# Side-chain replacements in a minibinder for an actinomycete carrier domain

The binder covers a largely hydrophobic surface, formed by a helix and the loop that follows it, on a carrier domain-containing protein from Actinomycetes. The binder itself is a helical protein of 84 residues.

Target sequence: MASAPWNETFETALRRGLPGLPAGEALPADVPLDAYGLDSLALIGVVGALETAFGVGLTGRVTVPVRTLTARLLWRAVETARRADGDDGRAGGAGTPGPSPWALA

Starting binder: SMTAEEAFKALAAEQESSLAKAIERGFSAKKRKFLFQLTLADAIYLAEEYDDPEGYEWLKVEMNKQKPKLSPTDQASLDEVLAQ

Predicted starting complex, target first:
């Protein structure tokens, strides 16, 4: 059975911004998230939660219109940020800012 | 079905409403700047969907008209976003 492209931490944070997605339904990777009630305000909250959960900065990495944003695209932004922050030889905690401006919704 | 004009007007209204809500809820200046960025990303999408670059330019003008009513911080953020 194929698993989601992302992990449980990502899915938990994203679902908080998706009031139209029932808890028992799978989160599809390629459906625009506005179908589940995501708007710009909710997206800002989700981005903040993701930054906190993964210890990354997402500022400037989420540039896709809210109307076309999918879970796959948002996860790619997280993966890219994790690779940039965690793999470069910088001390992740020291070189990564504390809670990003998005974390405190 | 919605016309291009209606779509851009709806986007402008949504942007203004979302900013007001973000201020009321105490969102940081960086989150409020992100709202401006998201609005422009949506406007580019609409301009492409409707083949209407004039609507995109109209939206930028409409956002800029809000500037005197914004805090100095949000004015600077809007200037930066519209210049990108």
């Amino acid at each position: 059975m194929a698993s989601a492209p992302w992990n449980e931490t990502f899915e938990t944070a994203l679902r908080r911004g998706l009031p139209g997605l029932p808890a028992g339904e799978a989160l599809p990777a390629d459906v625009p998230l506005d179908a589940y009630g995501l708007d710009s305000l909710a997206l800002i909250g989700v981005v903040g939660a993701l930054e906190t959960a993964f210890g990354v900065g997402l500022t400037g990495r989420v540039t896709v219109p809210v109307r076309t944003l999918t879970a796959r695209l948002l996860w790619r932004a997280v993966e890219t940020a994790r690779r940039a922050d965690g793999d470069d030889g910088r001390a992740g905690g020291a070189g990564t800012p504390g809670p990003s401006p998005w974390a405190l919704a | 079905s919605m016309t291009a004009e209606e779509a851009f007007k709806a986007l402008a209204a949504e942007q203004e409403s979302s900013l007001a809500k973000a201020i009321e809820r105490g969102f940081s200046a960086k989150k409020r700047k992100f709202l401006f960025q998201l609005t422009l990303a949506d406007a580019i999408y609409l301009a492409e969907e409707y083949d209407d670059p004039e609507g995109y330019e109209w939206l930028k003008v409409e956002m800029n008209k809000q500037k005197p009513k914004l805090s100095p911080t949000d004015q600077a953020s809007l200037d930066e976003v519209l210049a990108q």

All structures and outcomes here are computed, and none has been checked by experiment. Each mutant is built on and compared with the working design, the best binder up to that point.

## S28M

Problem: What is S28M likely to do to binding?

Solution: Likely diminish it greatly. The binder's loop residue Ser28 has no lasting contact with the target, yet the mutant cannot be placed reliably. The contacts do not explain why.

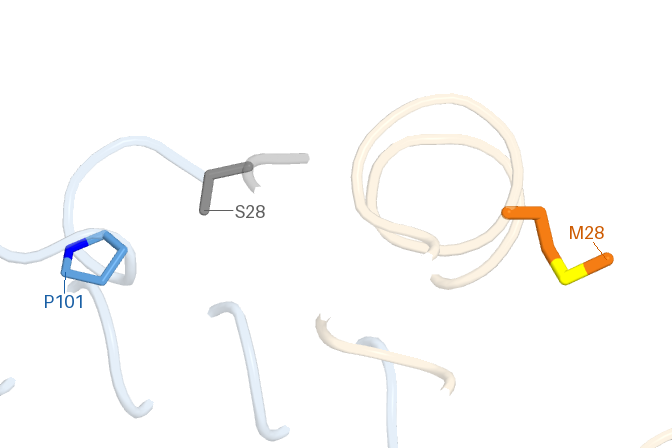
S28M, overlaid on the earlier pose near target Pro101, with the old side chain gray, the new one orange and the target blue. Dashes in these pictures mark polar contacts in a single prediction; a bond that most other predictions lack is treated as absent in the text.

## F34Y

Problem: If the working design acquires F34Y, which way does binding move?

Solution: Sharply upward, by prediction. In binder helix 2, Phe34 rests against target Ile44, Val62 and Trp102. Tyrosine keeps these, adds Val47 and Thr59, and hydrogen-bonds to the Val62 backbone. Its hydroxyl probably anchors the ring in this hydrophobic patch, outweighing the packing lost elsewhere on target Ser40 and Pro65. F34Y is carried forward.

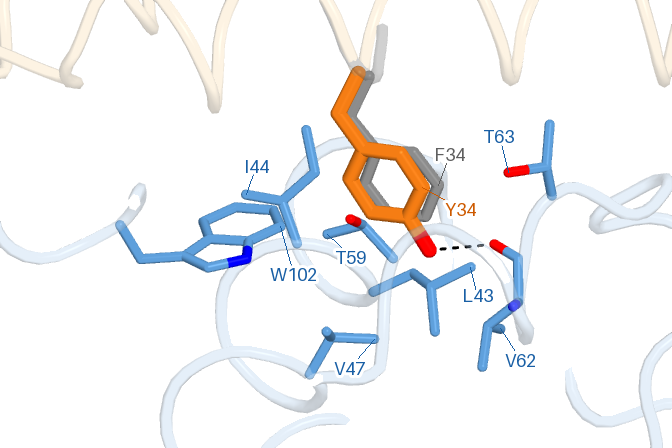
F34Y among target Ile44, Val47, Thr59, Val62 and Trp102.

## A22Y

Problem: Is the A22Y mutant a worse binder than the working design?

Solution: Yes, it is predicted to be far worse. Ala22 in binder helix 1 only grazes target Leu41, and tyrosine leaves no dependable binding mode. There may be no room for a ring.

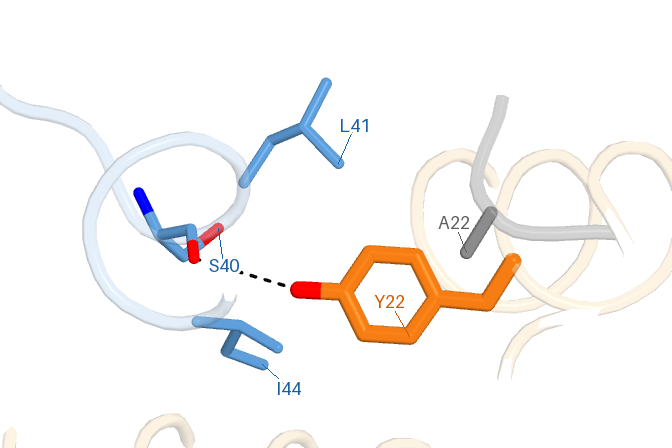
A22Y beside target Ser40, Leu41 and Ile44.

## L35V and A41P

Problem: Will L35V with A41P let the binder engage more strongly?

Solution: No, much less strongly in the model. Binder Leu35 touches target Ile44, and binder Ala41 meets Val64 and Pro65. The mutant finds no convincing fit. Proline disrupts helices and valine suits them less than leucine, so either could unsettle helix 2.

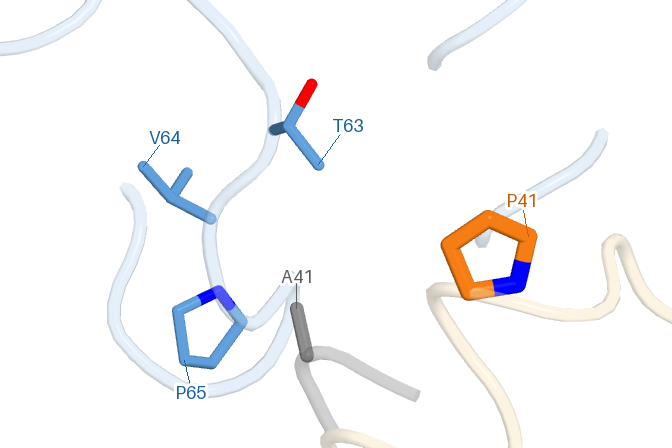
A41P, overlaid on the earlier pose near target Val64 and Pro65.

## Q37L and A41F

Problem: What are Q37L and A41F likely to do to binding?

Solution: Likely diminish it. Binder position 37 loses a glancing contact with target Thr63, while the new Phe41 covers Thr63, Val64 and Pro65. Binder Tyr34 stops packing against target Val62, perhaps nudged by the added bulk, though neither replacement is tested alone.

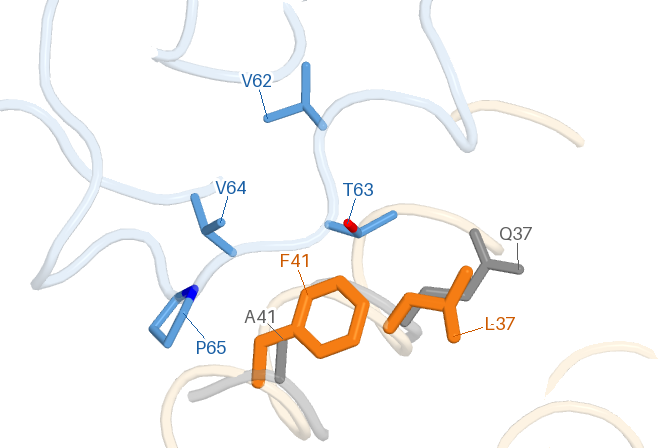
A41F and Q37L along target Val62 to Pro65.

## L38A and A41D

Problem: With L38A and A41D added, which way does binding move?

Solution: Steeply downward, most likely. Binder Leu38 lies against target Leu43 and Ile44, and binder Ala41 against Val64 and Pro65. The mutant's placement is uncertain. Removing hydrophobic bulk and putting a charge against a nonpolar surface could both hurt.

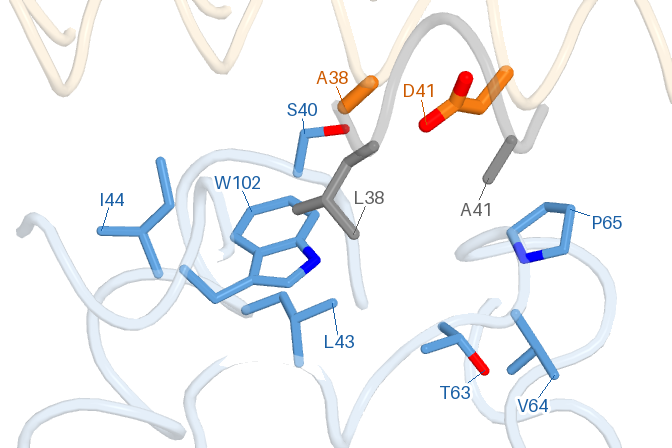
L38A and A41D with target Leu43, Ile44, Val64 and Pro65.

## Y34F and N64Y

Problem: Is the mutant with Y34F and N64Y worse at binding?

Solution: Yes, it is computed to be worse. Binder residue 34 loses target Thr59 and the hydrogen bond to Val62. Position 64, in binder helix 3, makes no steady contact before or after, so the missing hydroxyl is the likelier cause.

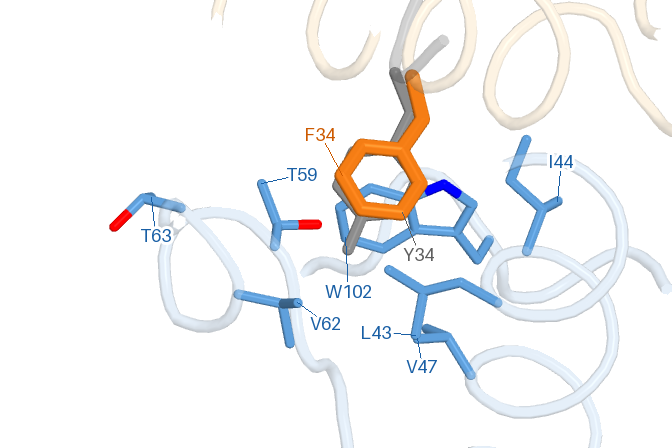
Y34F with target Ile44, Thr59 and Val62.

## Y45I

Problem: Will Y45I strengthen the binder's hold?

Solution: No, the predicted hold is far weaker. Tyr45 in binder helix 2 spans target Pro65, Arg67 and Thr68, whereas isoleucine reaches only Pro65. A broad, flat ring seems to cover this loop better than a compact, branched chain.

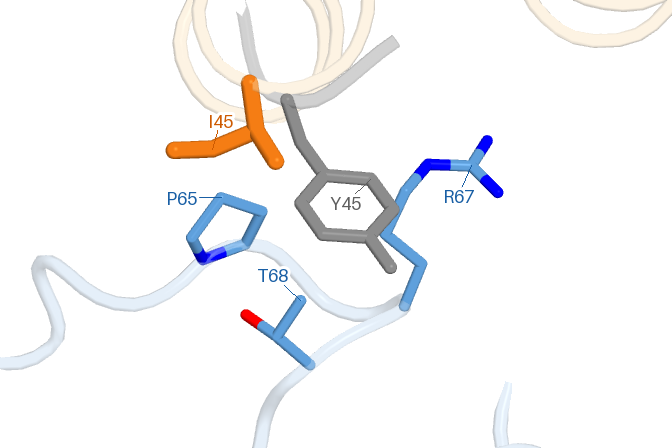
Y45I against target Pro65, Arg67 and Thr68.

## F27L and Y56L

Problem: What effect are F27L and Y56L likely to have on binding?

Solution: They likely enhance it. The binder's loop residue Phe27 leans on target Leu41 and Ile44, while leucine merely brushes Leu41. Position 56, in binder helix 3, has no stable contact either way. Binder Asp42 regains packing against target Pro65, but the contacts do not clearly explain the gain. Both replacements are kept.

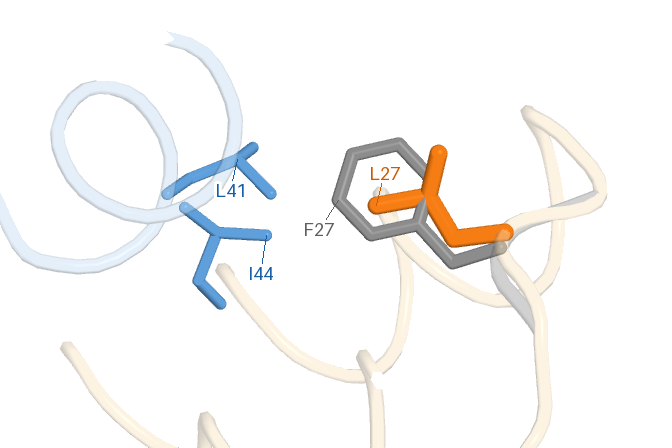
F27L beside target Leu41 and Ile44.

## K30L and A41M

Problem: If the working design takes on K30L and A41M, where does binding go?

Solution: Far downward, most likely. Binder Lys30 skims target Thr59, and binder Ala41 sits against Val64 and Pro65. No trustworthy complex emerges for the mutant. Methionine may crowd the target loop, but K30L could share the blame.

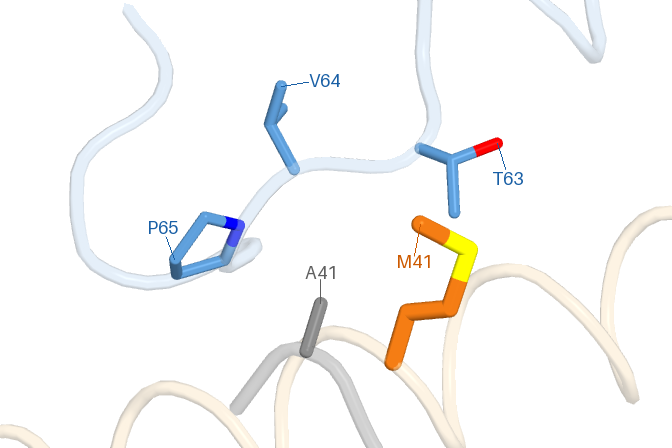
A41M, overlaid on the earlier pose near target Val64 and Pro65.

## E14Y

Problem: Does the E14Y mutant bind less well than the working design?

Solution: Yes, far less well in the prediction. Glu14 in binder helix 1 lies near target Asp39, another negative charge. Tyrosine removes that possible repulsion, yet the binder no longer docks convincingly, which the contacts leave unexplained.

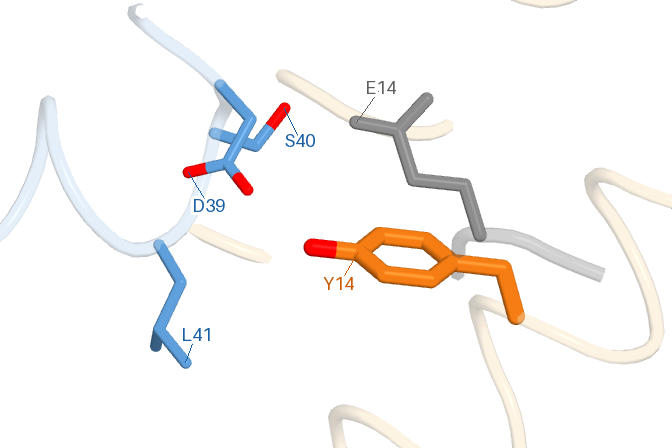
E14Y near target Asp39, Ser40 and Leu41.

## Q37F

Problem: Will Q37F let the binder engage more strongly?

Solution: No, much weaker engagement is expected. Gln37 in binder helix 2 just reaches target Thr63, and phenylalanine leaves the pose unresolved. Leucine here also belongs to a losing mutant, so this edge position may prefer a polar residue.

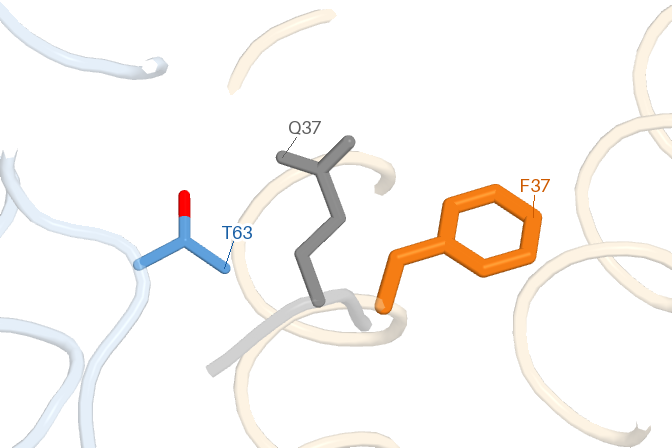
Q37F, overlaid on the earlier pose near target Thr63.

## K21T and K31L

Problem: What are K21T and K31L likely to do to binding?

Solution: Likely weaken it greatly. Binder positions 21 and 31 still touch target Leu41 and Ile44, respectively, but the pose shifts. Binder Lys30 gains a salt bridge to target Glu51, while binder Leu46 leaves target Arg67. One or both of the replaced lysines may help set the binder's orientation.

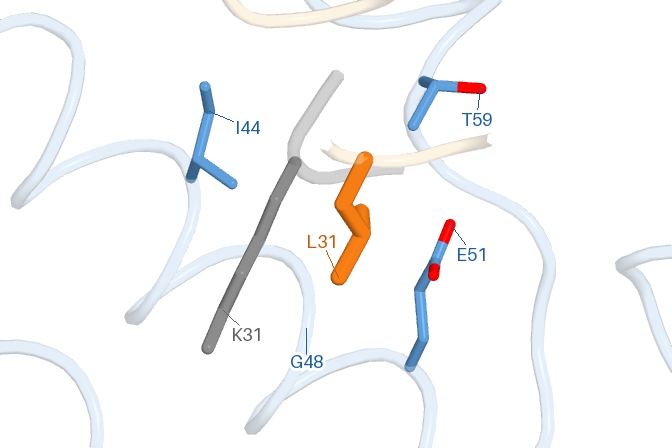
K31L near target Ile44 and Glu51, with the old binder overlaid on the new pose.

## K21I and D42Y

Problem: Given K21I and D42Y, which way does binding move?

Solution: Sharply downward, as modelled. Binder Lys21 contacts target Leu41. Binder Asp42 touches target Pro65, hydrogen-bonds to the Val66 backbone and forms a salt bridge with Arg67. The mutant has no credible placement, plausibly for lack of that carboxylate, although K21I may contribute.

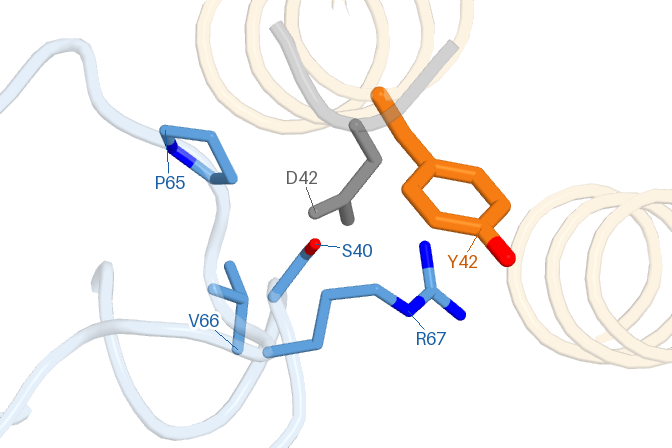
D42Y, overlaid on the earlier pose near target Pro65, Val66 and Arg67.

## E14L and L46S

Problem: Do E14L and L46S make a worse binder?

Solution: Yes, a far worse one, by prediction. Binder Glu14 neighbors target Asp39, and binder Leu46 lies along target Arg67. The mutant's position is left in doubt. Serine offers little packing surface, but losing Glu14, already costly in E14Y, might suffice.

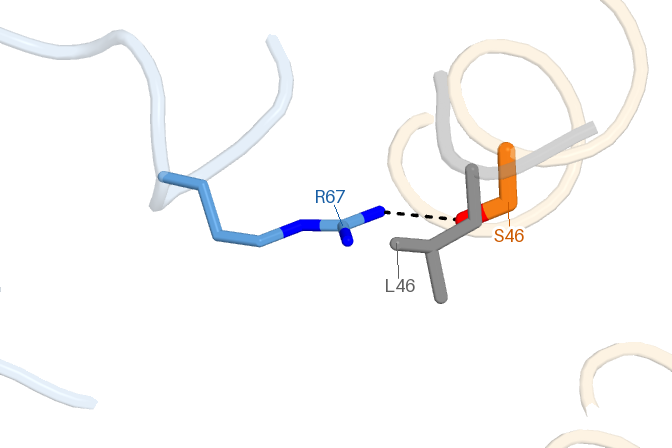
L46S beside target Arg67.

## Y34F

Problem: Will Y34F alone tighten the interaction?

Solution: No, it is predicted to loosen it greatly. The binder's ring keeps target Ile44, Val47 and Val62 and adds Trp102, but loses Thr59 and the backbone hydrogen bond. Binder Asp42 also loses its salt bridge to target Arg67. Only a hydroxyl is removed, which supports its role as an anchor.

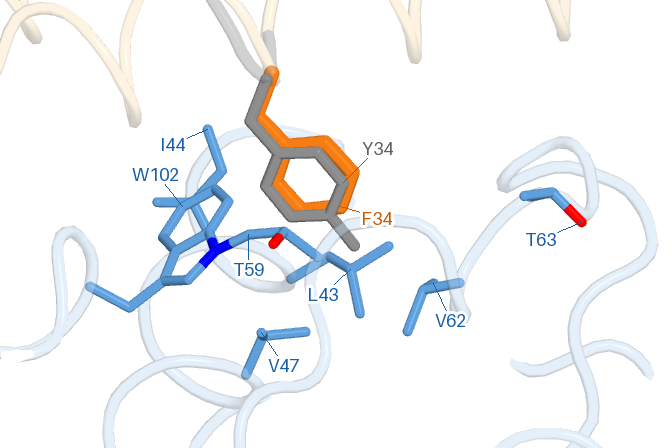
Y34F among target Ile44, Val47, Thr59, Val62 and Trp102.

## K31G

Problem: What is K31G likely to do to binding?

Solution: Likely reduce it severely. Binder Lys31 rests on target Ile44, and with glycine no reliable complex forms in the model. Both the lost side chain and a more flexible helix 2 may matter.

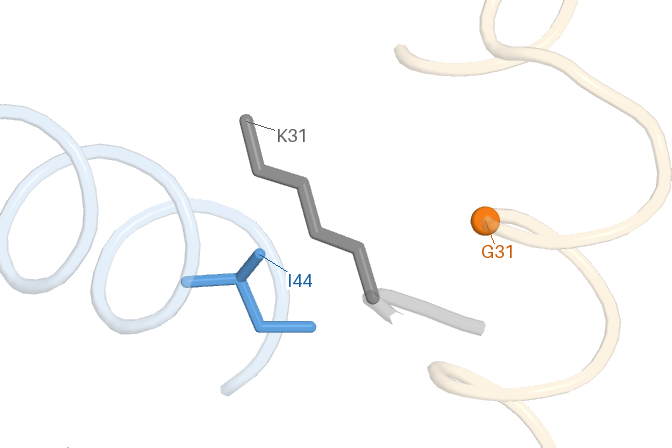
K31G, overlaid on the earlier pose near target Ile44.

## K30E and L40G

Problem: If the working design acquires K30E and L40G, which way does binding move?

Solution: Upward, most likely. In binder helix 2, Glu30 settles against target Thr59, which lysine only skims. Gly40 lightly touches target Pro101 and Trp102, whereas leucine has no steady contact. Binder Glu14 gains a salt bridge to target Arg67, and binder Lys31 gains one to Glu51, plus a hydrogen bond to Thr59. The charge reversal may redirect Lys31, and glycine may make room for the target's tail, but their effects cannot be separated. Both are kept.

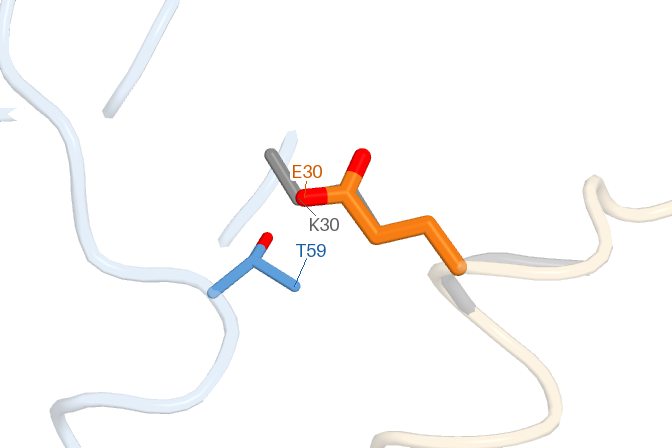
K30E beside target Thr59, with the old binder overlaid on the new pose.

## F27L, K30E, F34Y, L40G and Y56L together

The best design overall carries these five replacements. Its interface is modelled with confidence, and it is predicted to bind far better than the start.

Final binder: SMTAEEAFKALAAEQESSLAKAIERGLSAEKRKYLFQLTGADAIYLAEEYDDPEGLEWLKVEMNKQKPKLSPTDQASLDEVLAQ

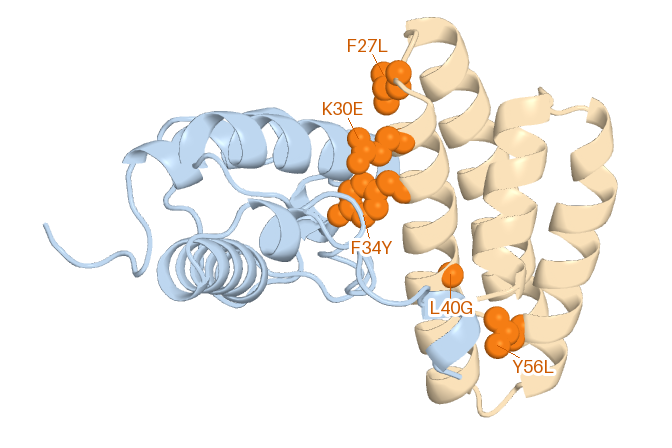
The final complex, with the target pale blue, the binder pale orange and side chains that differ from the start as orange spheres.

## What this target wants from a binder

The predictions favor an interface carried by binder helix 2. The clearest preference is for Tyr34, whose ring meets target Ile44 and Val47 while its hydroxyl can bond to the Val62 backbone. Binder Leu35 and Leu38 add hydrophobic cover on the target helix. Along the target loop from Pro65 to Thr68, the favored binder residues are a small Ala41, an acidic Asp42 and an aromatic Tyr45.

Around that core, binder Glu14 and Lys31 pair with opposite charges on target Arg67 and Glu51. In the final model, target Trp102 also nestles among binder residues including Leu56, Leu59, Met63 and Val81, though no mutant isolates that contact.

The predictions argue against removing the binder's Tyr34 hydroxyl, Tyr45 ring or Lys31 side chain, against aromatic rings at positions 14, 22 and 37, and against methionine at 28. Every mutant that changes Ala41 also fares worse, although always alongside a second replacement, so alanine is the cautious choice there.